Q: What is the target, and where does the binder sit?

A: It is a thioredoxin-like fold domain-containing protein from Luminiphilus syltensis. The binder, a nanobody, lies across strands, loops and neighboring helices. All structures here are computed, and each binding change reflects how a prediction rates the interface, with nothing measured.

Q: The target sequence is: MAIDAHSSEAQLLLVFSEQCGACQKFESEVGPIYGKTALAEAMPLTKITIEEWREGHHNLPYEELGPVFGTPTFIQIIDGKEVDRITGYTNDELFWLGVARMENRLGHSP

The starting nanobody is: QVQLVESGGGLVQAEGSLRLSCLVSGDVNFNNDMGWYRQAPGKQREFVARIGYRGRTKYADSVRGRFTISKDNSKKTLYLQMGSLQPEDTAVYYCRLYSYDNYWGQGTQVTVSS

Predicted complex (target, then binder):
Amino acid sequence: MAIDAHSSEAQLLLVFSEQCGACQKFESEVGPIYGKTALAEAMPLTKITIEEWREGHHNLPYEELGPVFGTPTFIQIIDGKEVDRITGYTNDELFWLGVARMENRLGHSP
Amino acid sequence: QVQLVESGGGLVQAEGSLRLSCLVSGDVNFNNDMGWYRQAPGKQREFVARIGYRGRTKYADSVRGRFTISKDNSKKTLYLQMGSLQPEDTAVYYCRLYSYDNYWGQGTQVTVSS
Repeated sequence: MAIDAHSSEAQLLLVFSEQCGACQKFESEVGPIYGKTALAEAMPLTKITIEEWREGHHNLPYEELGPVFGTPTFIQIIDGKEVDRITGYTNDELFWLGVARMENRLGHSP
Repeated sequence: QVQLVESGGGLVQAEGSLRLSCLVSGDVNFNNDMGWYRQAPGKQREFVARIGYRGRTKYADSVRGRFTISKDNSKKTLYLQMGSLQPEDTAVYYCRLYSYDNYWGQGTQVTVSS
């Protein structure tokens, strides 16, 4: 195992609002499950509120973030920088297809 | 069941040093990003430093070069080494575990006297 190969870090950042119906649907359908997947070890999921997002770059430890126009928005962060995103949430099947694309970018399937 | 407990705060003279610790307990995989925030009286909470689960770091501009974030996975402990402290660093310092549920510590007071 090459210890030096651990220089890259990935996260999935969920920008959400408690008053958002699609956010509530994500929470009920995927929220309890995501942390139990092998993907979560390589790409942990973190929620932040739309309010924290709007406080701006000085309070978020990420760079090169695109604007967020609605919730939920799922942002793939690699080494502190946005590289991909999924806007909105329709159902779990479409969500898992979107994160499969993100997983391929990590270069290691579970 | 996850708890974050800060320690190491106190009163220190300007130009002094302190090391803060944050012990993570409970049934948690210590693979998440962690960070430090601070809040001075009457001000909004602000980001101080973050360490990624594989060791990448990021610092607020106001502390870069003076503070060092680190962690010890075997002890489930996050650290903040603070050097060249100034009165403007006076605040309650909070640790954060970046996760789906987001966990915060209770805070530890750092007071820097002139």

Numbering runs sequentially along each chain, without an antibody scheme. Each variant is built on the incumbent, the best design so far, and compared with it.

Take tyrosine 53 to phenylalanine with tyrosine 98 to threonine. The nanobody's Tyr53 rests on target Glu9 and Pro44 and hydrogen-bonds to the Ala10 and Ala42 backbones, while its Tyr98 lies against target Thr46 and Pro61. Is this variant predicted to bind less well than the incumbent?

A: Yes, much weaker binding is predicted, and no reliable pose emerges. Losing a hydroxyl at one position and a ring at the other may remove important anchors, though their effects cannot be separated.

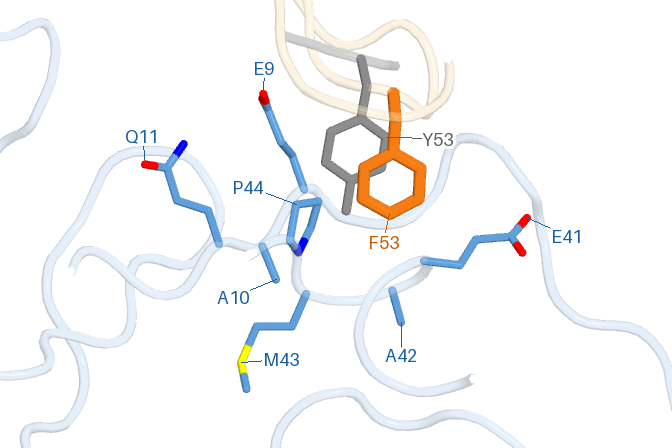
Tyrosine 53 to phenylalanine near target Glu9, Ala42 and Pro44, with the old side chain gray, the new one orange and target residues blue. Dashes in these pictures mark polar contacts in a single prediction; the text counts only contacts that most of the models share.

Q: Arg50 in CDR2 leans on target Pro61. Is binding preserved, improved or reduced following arginine 50 to serine?

A: Greatly improved, by prediction, so this becomes the incumbent. Serine still meets Pro61, while nanobody Arg54 gains contact with target Ser7 and Lys58 bonds to the target's Tyr62 backbone. A small, neutral residue probably lets the surfaces settle together.

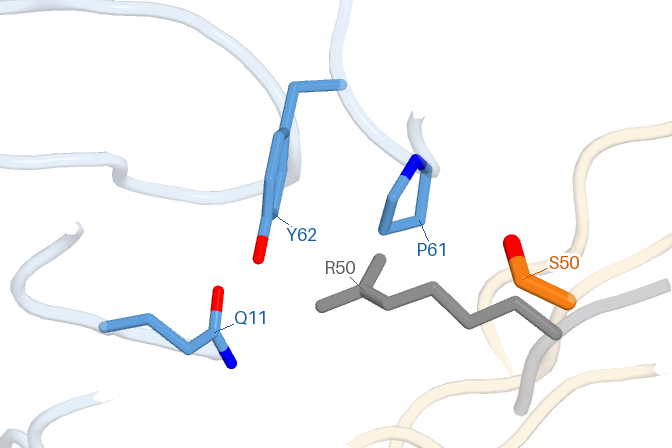
Arginine 50 to serine, with target Gln11, Pro61 and Tyr62.

Q: Gly52 in CDR2 only grazes target Glu9. Is glycine 52 to aspartate likely to hurt?

A: Yes, it likely hurts badly. The pose shifts, Asp52 lands against target Pro61, and framework hydrogen bonds to target Asn59 disappear. Added bulk and negative charge beside Glu9 may force the move.

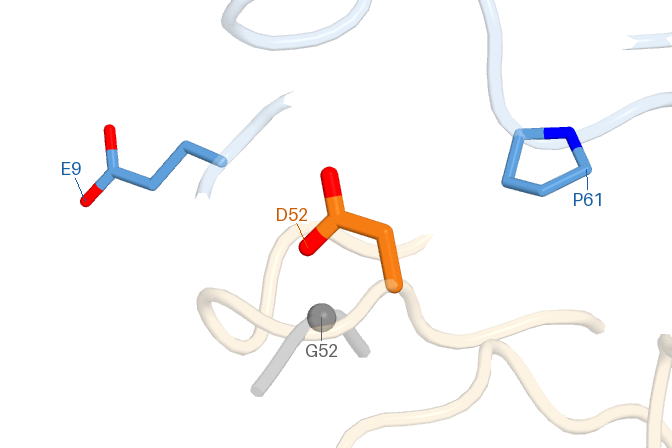
Glycine 52 to aspartate, with target Glu9 and Pro61.

Q: What is the expected effect of serine 50 to proline, where the serine touches target Pro61?

A: It is expected to diminish binding. That contact persists, but framework Phe47 loses its hold on target Asn59 and Pro61. Proline, rigid and lacking an amide hydrogen, may distort the nanobody's strand.

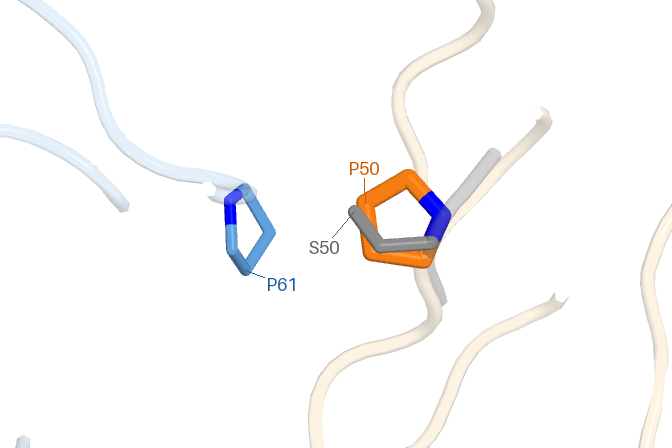
Serine 50 to proline, with target Pro61.

Q: Arg56 in CDR2 bonds to target Glu9 and Asp79 and lies against the latter, and Asn102 in CDR3 bonds to the target's Lys47 backbone. Does arginine 56 to glycine with asparagine 102 to threonine improve predicted affinity?

A: No, predicted affinity drops sharply. In a shifted pose, Gly56 only brushes target Pro61 and Thr102 has no stable partner. Removing a positive side chain from an acidic patch is a plausible cause, though it is not isolated.

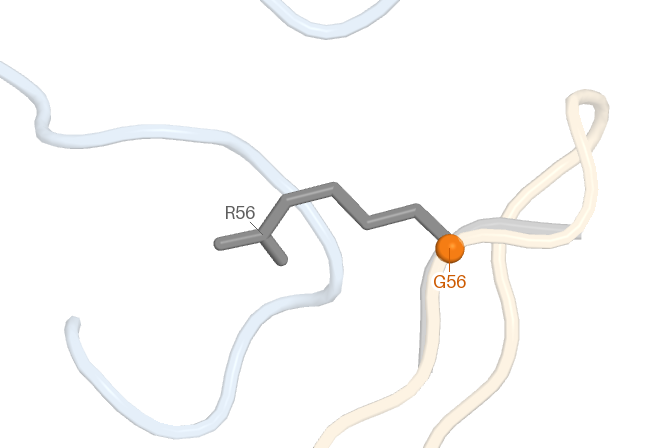
Arginine 56 to glycine, with the old binder laid onto the new pose and no target residue near enough to draw.

Q: Asp33 in CDR1 bonds to target Gln11 but sits near the like-charged Glu9. Tyr98 in CDR3 touches target Pro61 and bonds through its backbone to Thr46. Is weaker binding predicted for aspartate 33 to methionine with tyrosine 98 to phenylalanine?

A: No, better binding is predicted, and both replacements are kept. Met33 settles on target Pro61 and Tyr62, while Phe98 retains the backbone bond and rests on Thr46 and Pro61. Relieved repulsion and added nonpolar contact could both contribute.

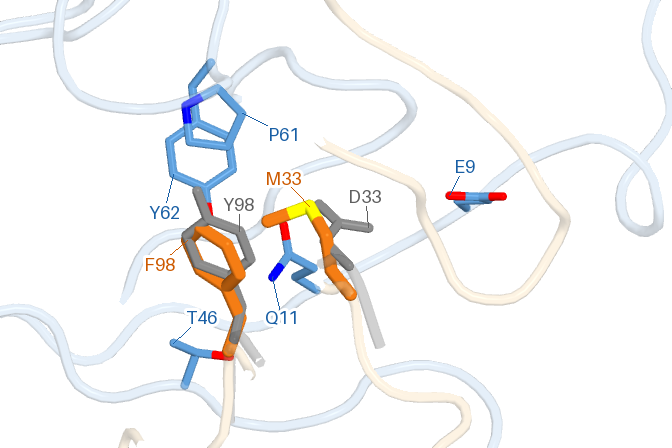
Aspartate 33 to methionine and tyrosine 98 to phenylalanine, with target Glu9, Gln11, Thr46, Pro61 and Tyr62.

Q: Asp101 in CDR3 has no lasting target contact. Is binding preserved, improved or reduced following aspartate 101 to tyrosine?

A: Preserved, in the prediction, and the incumbent stands. The ring just skims target Glu27, apparently burying too little surface to matter.

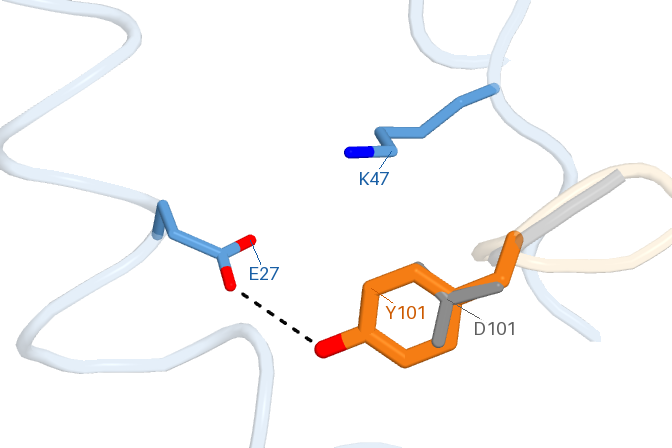
Aspartate 101 to tyrosine, with target Glu27 and Lys47.

Q: Gly52 grazes target Glu9, and Gly55 bonds to it through the backbone. Is glycine 52 to asparagine with glycine 55 to lysine likely to hurt?

A: Yes, it likely does. Asn52 presses on Glu9, but Lys55 finds no steady partner, and nanobody Arg54 and Arg56 lose their backbone bonds to Glu9. The pair seems to disturb how CDR2 cradles that glutamate.

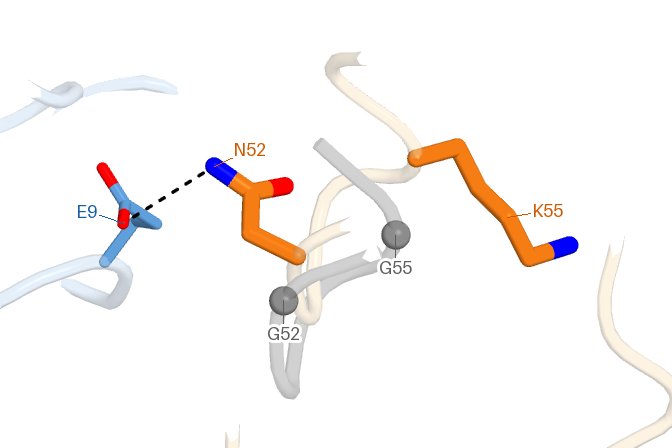
Glycine 52 to asparagine and glycine 55 to lysine, with target Glu9.

Q: Nanobody Ser99 and Asn102 both bond to the target's Lys47 backbone. What is the expected effect of serine 99 to histidine with asparagine 102 to threonine?

A: Essentially none is expected, so neither is kept. Both new residues only skim the target strand around Thr46, but new backbone bonds to target Asn59 and Glu9 may compensate. Thr102 is tolerated here, which points toward Arg56 in the earlier loss.

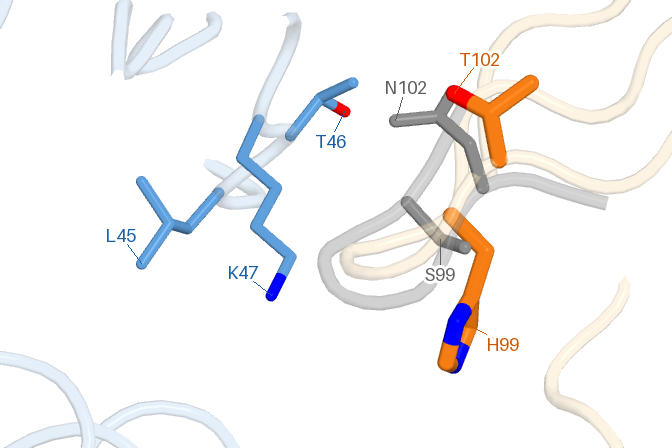
Serine 99 to histidine and asparagine 102 to threonine, with target Leu45, Thr46 and Lys47.

Q: Ser50 still touches target Pro61. Does serine 50 to aspartate improve predicted affinity?

A: No, predicted affinity falls steeply. Aspartate also meets Pro61, and nanobody Arg54 lets go of target His6. Placing a charge against a nonpolar ring is probably costly.

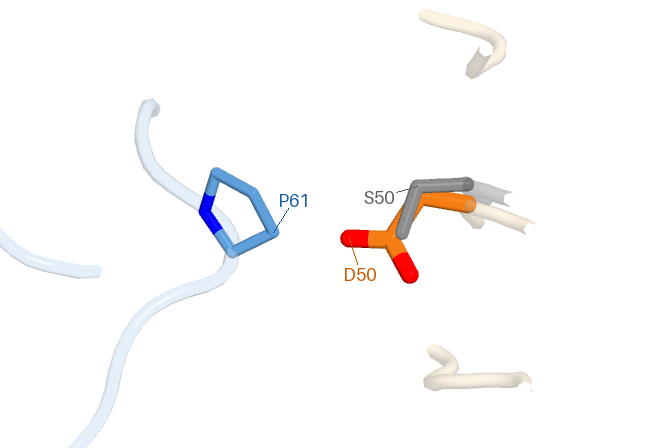
Serine 50 to aspartate, with target Pro61.

Q: Is weaker binding predicted for glycine 55 to asparagine, where the glycine has a backbone bond to target Glu9?

A: No, comparable binding is predicted, leaving the incumbent unchanged. The bond survives, perhaps because neutral asparagine readily adopts turn shapes that suit glycine.

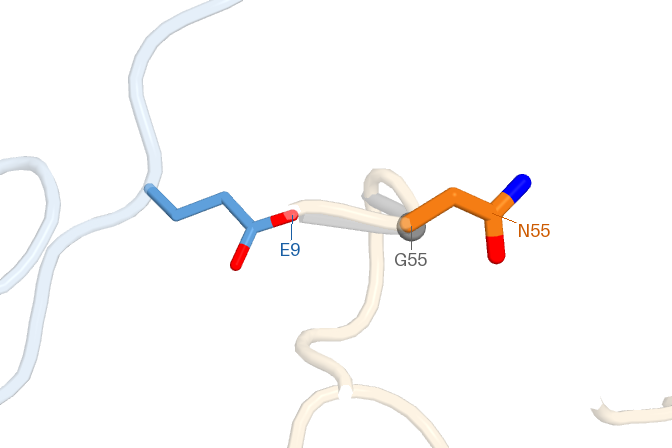
Glycine 55 to asparagine, with target Glu9.

Q: Ser50 and Phe98 both touch target Pro61, and Phe98 also holds Thr46. Is binding preserved, improved or reduced following serine 50 to arginine with phenylalanine 98 to tyrosine?

A: Greatly reduced, by prediction. The pose shifts: Arg50 reaches target His57, His58 and Pro61, Tyr98 turns to His58, and nanobody Met33 leaves Pro61. This fits the earlier preference for serine over arginine, though the tyrosine may contribute.

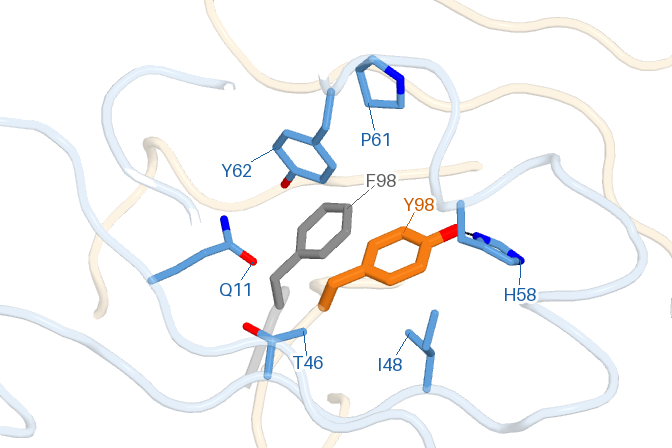
Phenylalanine 98 to tyrosine, with target Thr46, His58, Pro61 and Tyr62.

Q: Phe98 spans target Thr46 and Pro61, and Ser99 pairs backbones with target Lys47. Is phenylalanine 98 to lysine with serine 99 to leucine likely to hurt?

A: Yes, it likely hurts severely, leaving no dependable pose. The earlier variant that removes the ring at 98 behaves the same way, suggesting the ring matters, although each carries a second replacement.

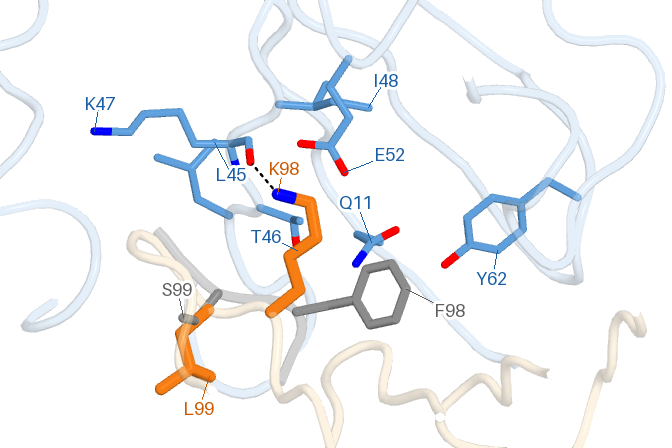
Phenylalanine 98 to lysine and serine 99 to leucine, with target Leu45, Thr46, Lys47 and Tyr62.

Q: Ser99 has that backbone bond to target Lys47, while Asp101 has no steady partner. What is the expected effect of serine 99 to alanine with aspartate 101 to proline?

A: It is expected to enhance binding, and both join the incumbent. The Ala99 backbone bonds to target Thr46, and Pro101 brushes Lys47. Nanobody Asn102 gains a bond to Thr46, and Asn32 gains one to the target's Leu45 backbone as Tyr100 loses its own. The pair may set CDR3 in a better-fitting shape.

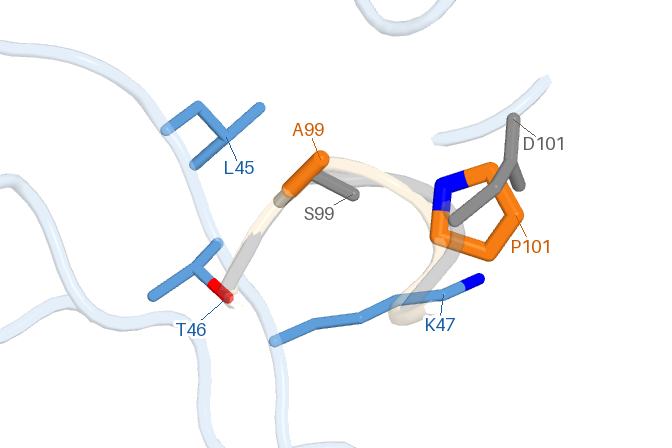
Serine 99 to alanine and aspartate 101 to proline, with target Leu45, Thr46 and Lys47.

Q: Met33 rests on target Pro61 and Tyr62, and Ser50 now only grazes Pro61. Does methionine 33 to phenylalanine with serine 50 to valine improve computed affinity?

A: No, computed affinity drops heavily. Phe33 adds contact with target Gln11 and Val50 meets Pro61, but hydrogen bonds to target Leu45 and Asn59 vanish. Two bulkier residues may crowd this patch.

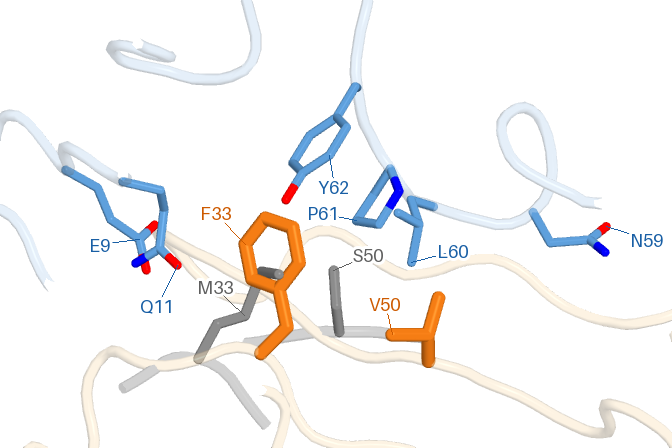
Methionine 33 to phenylalanine and serine 50 to valine, with target Gln11, Pro61 and Tyr62.

Q: Ala99 bonds to target Thr46, and Pro101 brushes target Lys47. Is weaker binding predicted for alanine 99 to threonine with proline 101 to aspartate?

A: Yes, weaker binding is predicted. Both only skim the target strand, and the nanobody loses its Asn32 bond to Leu45 and its Asn102 bond to Thr46. CDR3 appears to slip back toward its earlier arrangement.

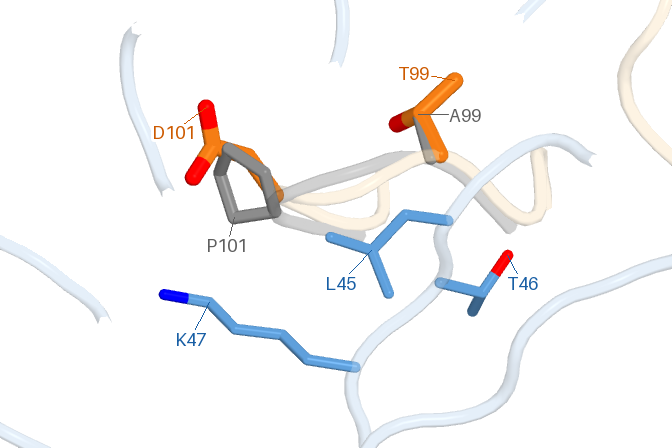
Alanine 99 to threonine and proline 101 to aspartate, with target Leu45, Thr46 and Lys47.

Q: Tyr53 bonds to the target's Ala42 backbone and covers Pro44, while Pro101 lightly meets target Lys47. Is binding preserved, improved or reduced following tyrosine 53 to alanine with proline 101 to isoleucine?

A: Reduced, in the prediction. Ala53 scarcely reaches target Glu9, Ile101 has no stable contact, and CDR1 loses bonds to target Glu41 and Leu45. Either the missing ring or a looser CDR3 could be responsible.

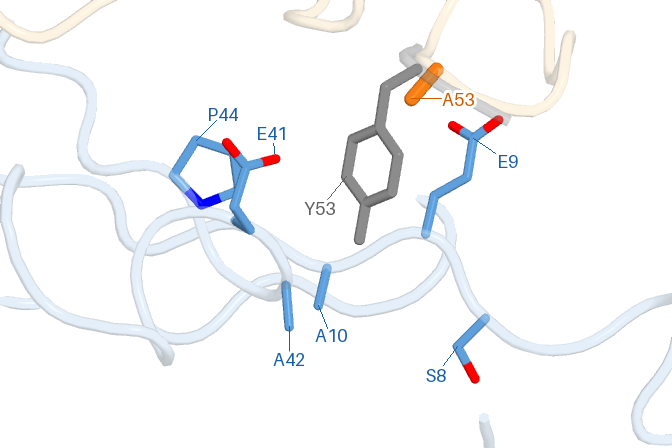
Tyrosine 53 to alanine, with target Glu9, Ala42 and Pro44.

Q: Gly55 keeps its backbone bond to target Glu9. Is glycine 55 to aspartate likely to hurt?

A: Yes, it likely hurts a great deal. Asp55 makes no lasting contact, and the pose shifts. Since similarly sized asparagine is tolerated, repulsion from Glu9 is the probable cause.

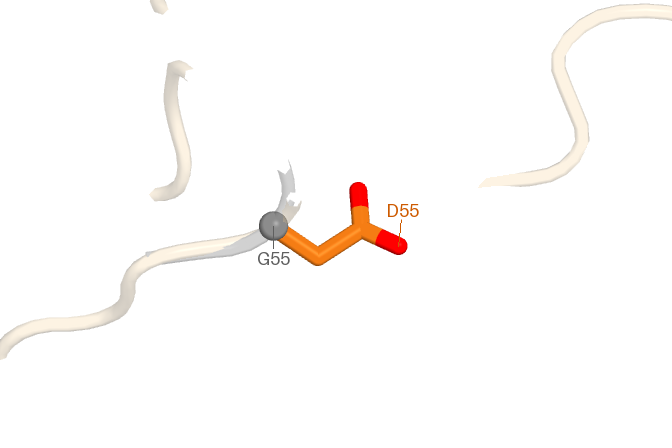
Glycine 55 to aspartate, with the old binder laid onto the new pose and no target residue near enough to draw.

Q: Asn31 in CDR1 bonds to the target's Glu41 backbone, and Pro101 grazes target Lys47. What is the expected effect of asparagine 31 to histidine with proline 101 to serine?

A: It is expected to diminish binding. His31 keeps the bond, but Ser101 has no steady partner, and bonds to target Leu45 and Thr46 are lost. Every variant that replaces Pro101 fares worse, suggesting it shapes the loop, though it never changes alone.

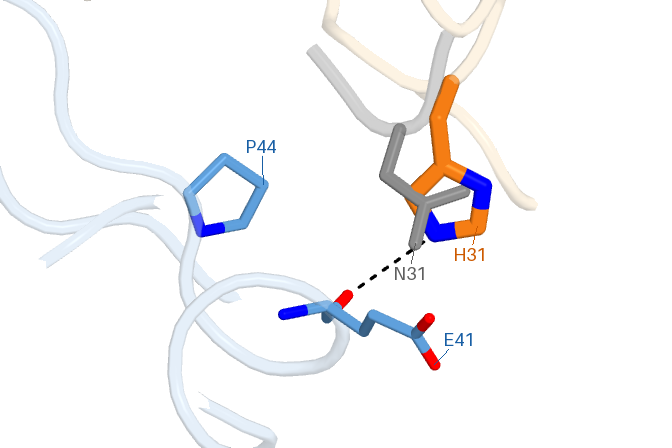
Asparagine 31 to histidine, with target Glu41 and Pro44.

Q: Which design is best overall?

A: The one combining Met33, Ser50, Phe98, Ala99 and Pro101. It has a confidently modelled interface and is predicted to bind far better than the start.

Its sequence is: QVQLVESGGGLVQAEGSLRLSCLVSGDVNFNNMMGWYRQAPGKQREFVASIGYRGRTKYADSVRGRFTISKDNSKKTLYLQMGSLQPEDTAVYYCRLFAYPNYWGQGTQVTVSS

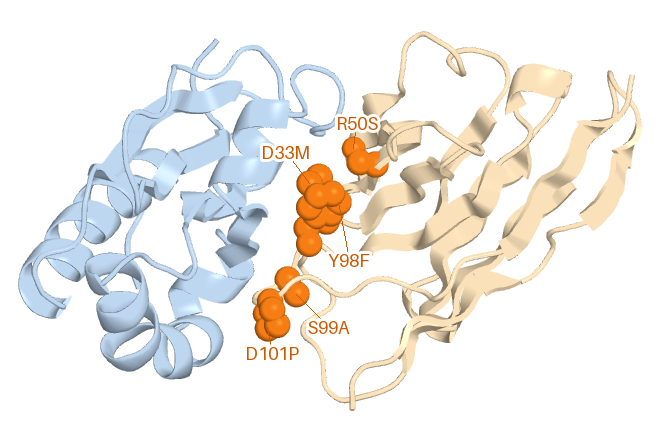
The final complex, with the target pale blue, the binder pale orange and side chains that differ from the start as orange spheres.

Q: What does this target want from a binder?

A: Around target Pro61 and Tyr62, the predictions favor nanobody methionine at 33, an aromatic ring at 98 and a small, neutral serine at 50. Near the target's acidic Glu9 and Asp79, they favor glycine at 52, glycine or asparagine at 55 and arginine at 56. Along the target's Leu45 to Lys47 strand, they favor alanine at 99 paired with proline at 101.

The modelled interface also relies on nanobody Tyr53 over target Pro44 and on framework bonds to target Asn59. Three residues that are never varied contribute too: Arg54 along the target's N-terminal loop, Arg96 paired with target Glu52, and Tyr100 against target Phe26 and Glu27.

The predictions disfavor aspartate at 50, 52 or 55, arginine or proline at 50, and added bulk at 33 and 50 together.